Designing a minibinder against an HPr family phosphocarrier protein

How can a small helical binder cover a greasy patch while also accommodating the charged and polar groups around it? That is the problem posed by this mostly helical site on an HPr family phosphocarrier protein from Planctomycetia, where leucine, isoleucine and methionine lie alongside arginine, glutamate and histidine. All structures and outcomes here are computed predictions, and none comes from an experiment.

Target sequence: MVSGDAYQEDEVPGQVKGGDMARRSETRKVTVAHAPGLHARPCLAIVNTVRRFQSEVTICNGDKVANAAEILEIMSLGVPQGTEVTLHAKGPDALEAIDTLEKLFVDNFGFES

Starting binder sequence: GIVRDLRRFAERALEVLQRGEDPSEVEAEFRKIYDKFKEYIKKAKKDGDDKELRKLRLLLFIVQDLLDLLAEARQ

The 75-residue binder meets the target with helices 1 and 3. Each round alters the baseline, meaning the best design so far. Substitutions are always in the binder.

Round 1. In helix 1, binder A10 only grazes target I71 and L72, while in helix 3, binder E72 forms a salt bridge with target R41. What follows from A to I at position 10 with E to G at position 72?

Prediction: The variant scores far below the baseline. I10 packs against target I71 and L72, but G72 makes no steady contact and binder R7 leaves target L72. The lost salt bridge, glycine's poor helix propensity or crowding by isoleucine could each contribute.

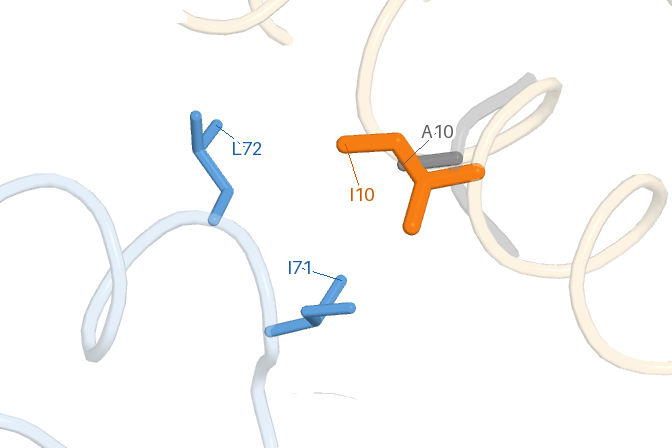
A to I at position 10 beside target I71 and L72, with the old side chain gray, the new one orange and target residues blue. In every panel, a dashed line is a polar contact in that particular model; the text follows the consensus of the predictions, so the two can differ.

Round 2. Binder L69, in helix 3, rests on target A40, R41 and L44. How does L to F at position 69 fare?

Prediction: The calculation strongly disfavors it. F69 touches the same residues and binder L66 gains target A40, but binder L14 loses target I71 and binder I62 loses target S76. The rigid ring probably fits differently enough to shift the binder.

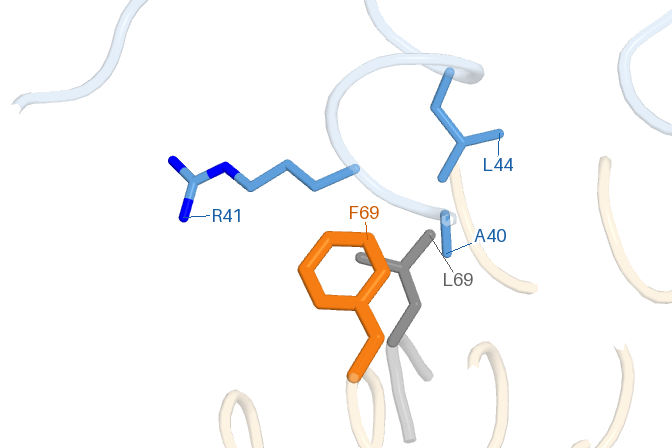
L to F at position 69, with target A40, R41 and L44.

Round 3. Binder L14, in helix 1, packs against target I71. What does L to K at position 14 do?

Prediction: The modelled interface deteriorates. K14 lies against target L44 and V47 instead, hydrophobic neighbors that likely offer its charge little compensation.

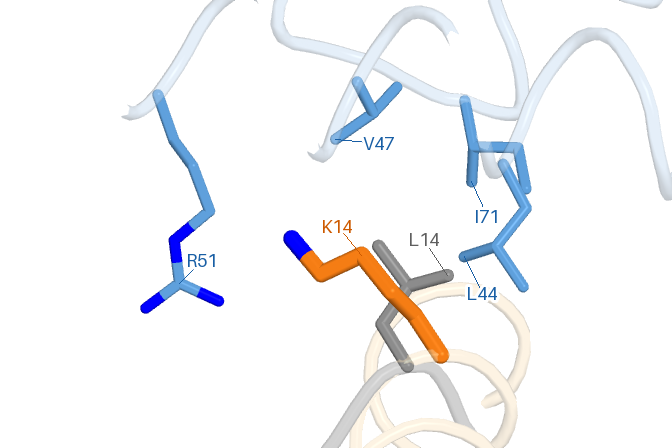
L to K at position 14, with target L44, V47, R51 and I71.

Round 4. Binder D65, in helix 3, contacts target H39, A40 and M75, hydrogen bonding to H39 and the A40 backbone. What happens with D to N at position 65?

Prediction: The design falls far below the baseline, and the model cannot place it confidently. Asparagine is nearly the same size, which suggests that aspartate's charge or its ability to accept hydrogen bonds matters.

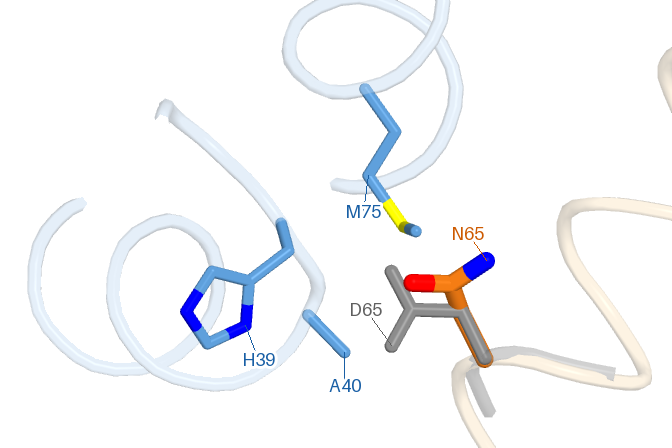
D to N at position 65, with target H39, A40 and M75.

Round 5. Binder R7, in helix 1, forms a salt bridge with target E70 and lies on target L72. What is the effect of R to W at position 7?

Prediction: This substitution is heavily disfavored, and no reliable binding arrangement emerges. A bulky, neutral ring is probably a poor replacement for a flexible, positive side chain near target E70.

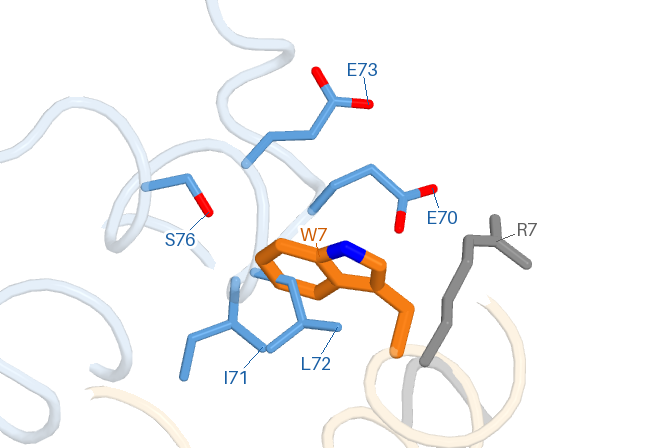
R to W at position 7, laid onto the earlier design's pose, with target E70, I71, L72, E73 and S76.

Round 6. Binder D65 sits against target H39, A40 and M75. How does D to Y at position 65 compare?

Prediction: The variant scores far below the baseline, with its placement uncertain. Tyrosine presumably cannot reproduce the close hydrogen bonds of a short carboxylate.

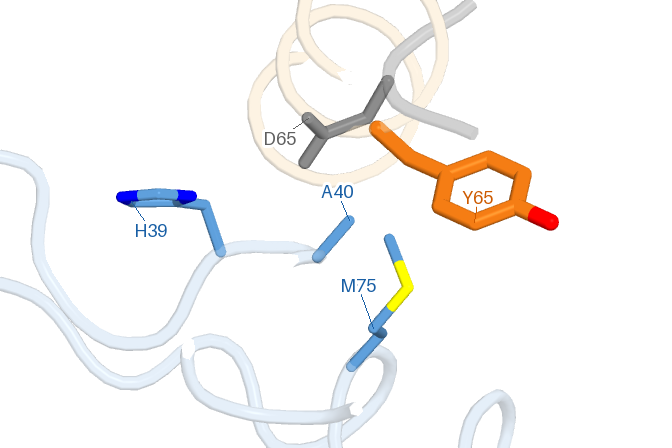
D to Y at position 65, with target H39, A40 and M75.

Round 7. Binder E11, in helix 1, pairs with target R51 but also lies near the like charge of target E70. Binder K43, in helix 2, has no steady target contact. What comes of E to R at position 11 with K to R at position 43?

Prediction: The modelled interface improves, and both substitutions enter the baseline. R11 forms a salt bridge with target E70, while R43 stays off the interface. Turning repulsion into attraction is the likely explanation, though neither change is tested alone.

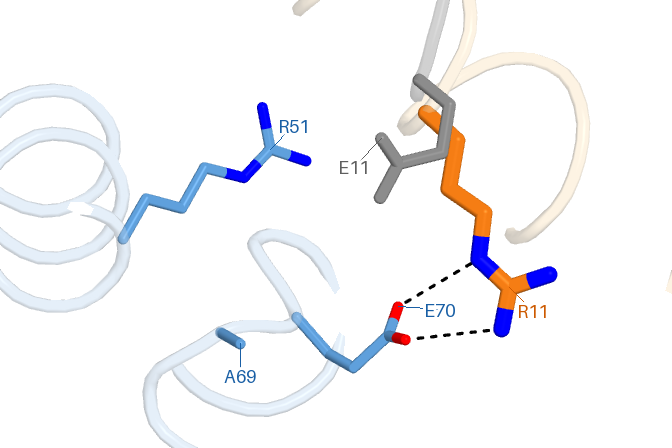
E to R at position 11, with target R51, A69 and E70.

Round 8. Binder L56, in helix 3, makes no lasting contact with the target. Where does L to F at position 56 leave the design?

Prediction: It scores about level with the baseline, which is retained. F56 makes no steady contact either, so its ring apparently adds nothing to the interface.

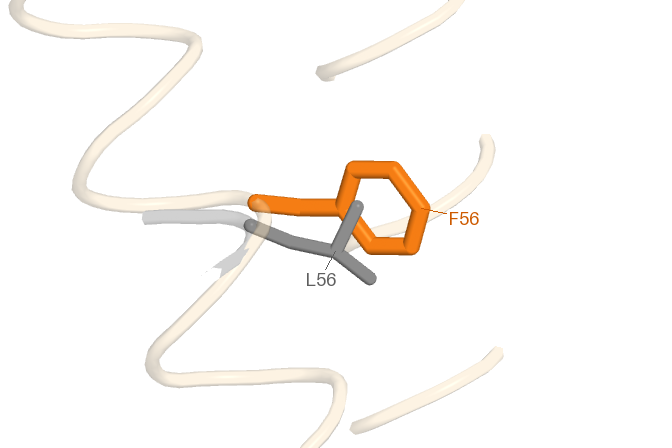
L to F at position 56, with no target residue close enough to draw.

Round 9. In the current baseline, binder R7 lies on target L72, and binder L58, in helix 3, touches target S76 and G78. What about R to K at position 7 with L to V at position 58?

Prediction: The pair is disfavored by the calculation. K7 still touches target L72, but V58 has no steady contact and binder I62 loses target S76. Valine may be too short, although lysine could share the blame.

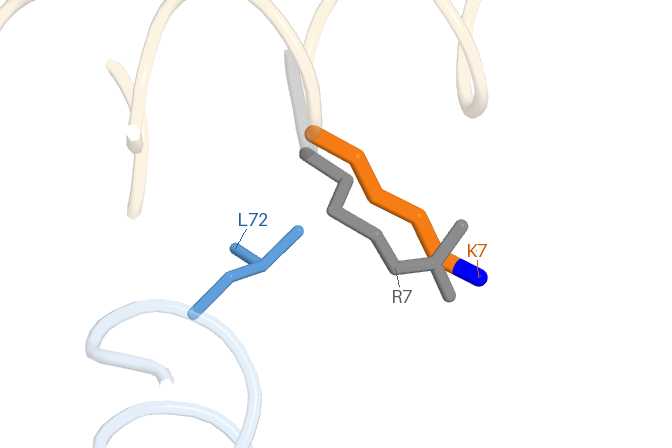
R to K at position 7, with target L72.

Round 10. Binder L58 touches target S76 and G78, and binder L69 covers target A40, R41 and L44. How do L to T at position 58 and L to I at position 69 fare together?

Prediction: The modelled interface deteriorates sharply. T58 loses its hold, and I69 keeps target A40 and R41 but misses L44. Both replacements branch close to the backbone and may lack leucine's reach; their effects cannot be separated.

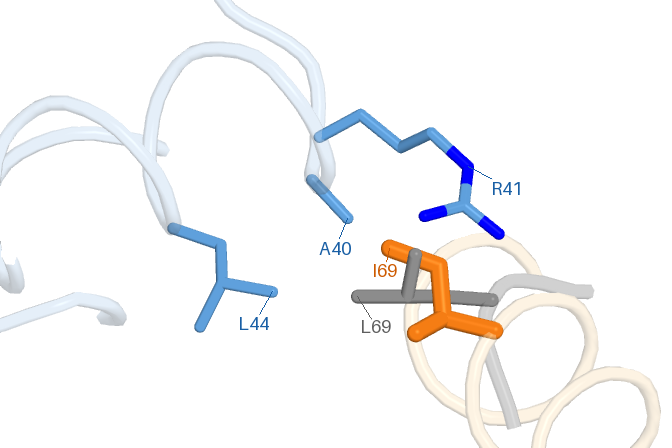
L to I at position 69, with target A40, R41 and L44.

Round 11. Binder Q18, in helix 1, just brushes target R51. What results from Q to T at position 18?

Prediction: The variant scores above the baseline and replaces it. T18 hydrogen bonds to target N48, and binder E15 gains a salt bridge with target R51. The shorter side chain plausibly supplies a well-placed hydroxyl while leaving room for that charge pair.

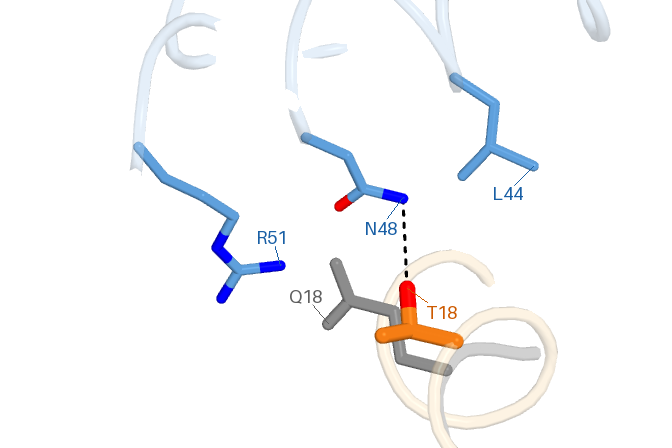
Q to T at position 18, with target L44, N48 and R51.

Round 12. Binder R7 rests on target L72, while binder D65 contacts target H39, A40 and M75 and hydrogen bonds to the A40 backbone. What follows from R to Q at position 7 with D to L at position 65?

Prediction: The calculation strongly disfavors the pair and finds no trustworthy pose. Leucine's side chain cannot hydrogen bond and glutamine carries no charge. Either could be responsible, since both positions have proved sensitive on their own.

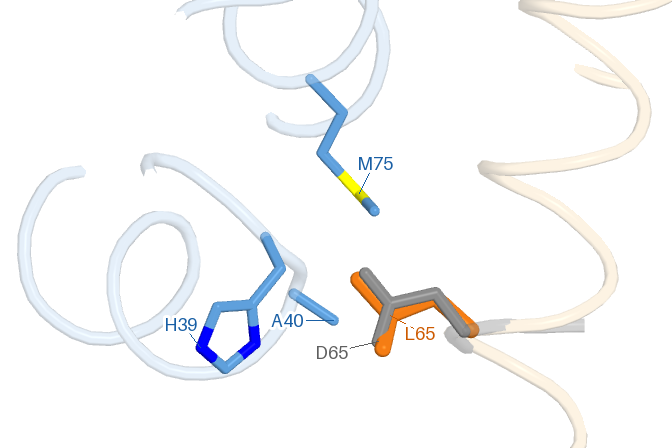
D to L at position 65, laid onto the earlier design's pose, with target H39, A40 and M75.

Round 13. Binder R11 forms a salt bridge with target E70. What does R to Y at position 11 do?

Prediction: The design lands far below the baseline. Y11 packs against target E70 and hydrogen bonds to it. Binder R7 pairs with that glutamate and binder L69 gains target L44, but binder L58 loses target S76. These new contacts seemingly cannot replace the salt bridge from position 11.

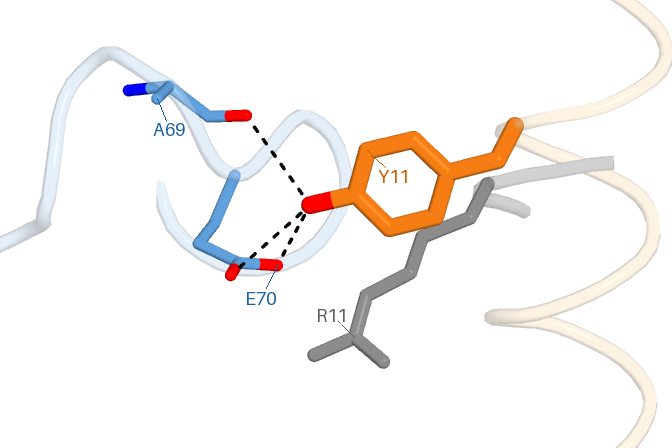
R to Y at position 11, with target A69 and E70.

Round 14. Binder L14 now packs against target L44 and V47, and binder L59, in helix 3, has no steady target contact. What happens with L to V at position 14 and L to Y at position 59?

Prediction: The calculation favors the pair, and both are carried forward. V14 sits against target L44 and I71, while Y59 reaches target L72. A compact hydrophobic fit, added aromatic coverage or both may explain the gain.

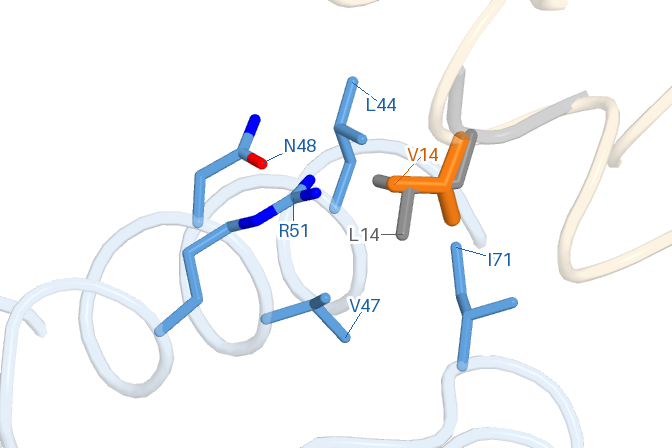
L to V at position 14, with target L44, V47, N48, R51 and I71.

Round 15. Binder R11 pairs with target E70, and binder I62, in helix 3, packs on target L72, M75 and S76. How does R to K at position 11 with I to Y at position 62 compare?

Prediction: The variant scores below the baseline. K11 and Y62 keep the same partners, and binder T18 gains a hydrogen bond to target R51. However, binder L58 loses target S76 and binder Y59 loses target L72. The larger ring may displace these neighbors, though lysine may also contribute.

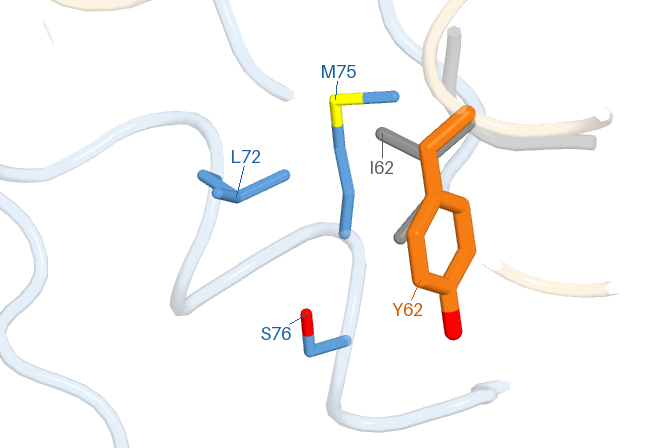
I to Y at position 62, with target L72, M75 and S76.

Round 16. Binder R31, in helix 2, has no steady target contact. What is the effect of R to E at position 31?

Prediction: The modelled interface is essentially unchanged, and the baseline stays. E31 also makes no steady contact, so the charge reversal is probably too remote to matter.

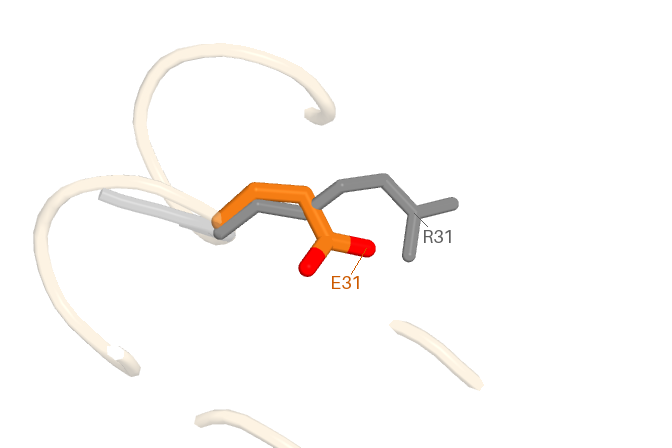
R to E at position 31, with no target residue close enough to draw.

The best design overall comes from round 14. It carries R11, V14, T18, R43 and Y59, scores far above the start and has a confidently predicted interface.

Final binder sequence: GIVRDLRRFARRAVEVLTRGEDPSEVEAEFRKIYDKFKEYIKRAKKDGDDKELRKLRLYLFIVQDLLDLLAEARQ

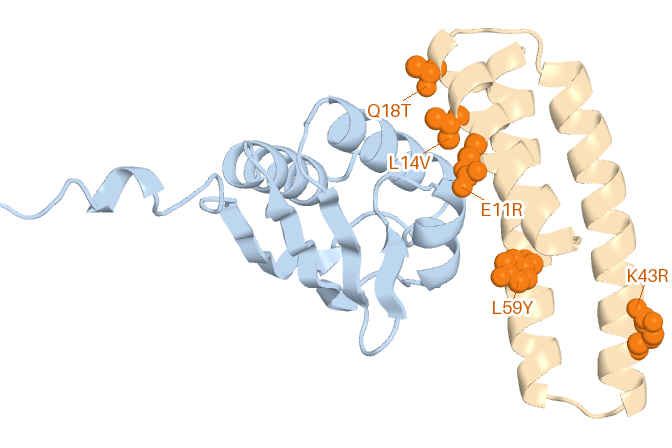
The final complex, with the target pale blue, the binder pale orange and side chains that differ from the start as orange spheres.

For this target, the predictions favor a hydrophobic center with precisely placed polar partners. Binder L6, R7 and Y59 cover target L72, V14 and L17 meet target L44, and I62 and L66 meet target M75. Leucine is preferred at binder position 58, beside target S76, and at 69, beside target A40 and R41, though 58 is only tested in pairs.

Among polar groups, the calculation favors aspartate at binder position 65 against the target A40 backbone, arginine at 7 and 11 near target E70, and threonine at 18 for target N48. Binder E15 and E72 supply negative partners for target R51 and R41.

The predictions argue against replacing binder D65, putting lysine at 14 or placing aromatic rings at 7, 11 or 69. Paired substitutions also suggest caution with shorter side chains at 58, tyrosine at 62 and glycine at 72. Changes at 31 and 56, off the interface, make little computed difference.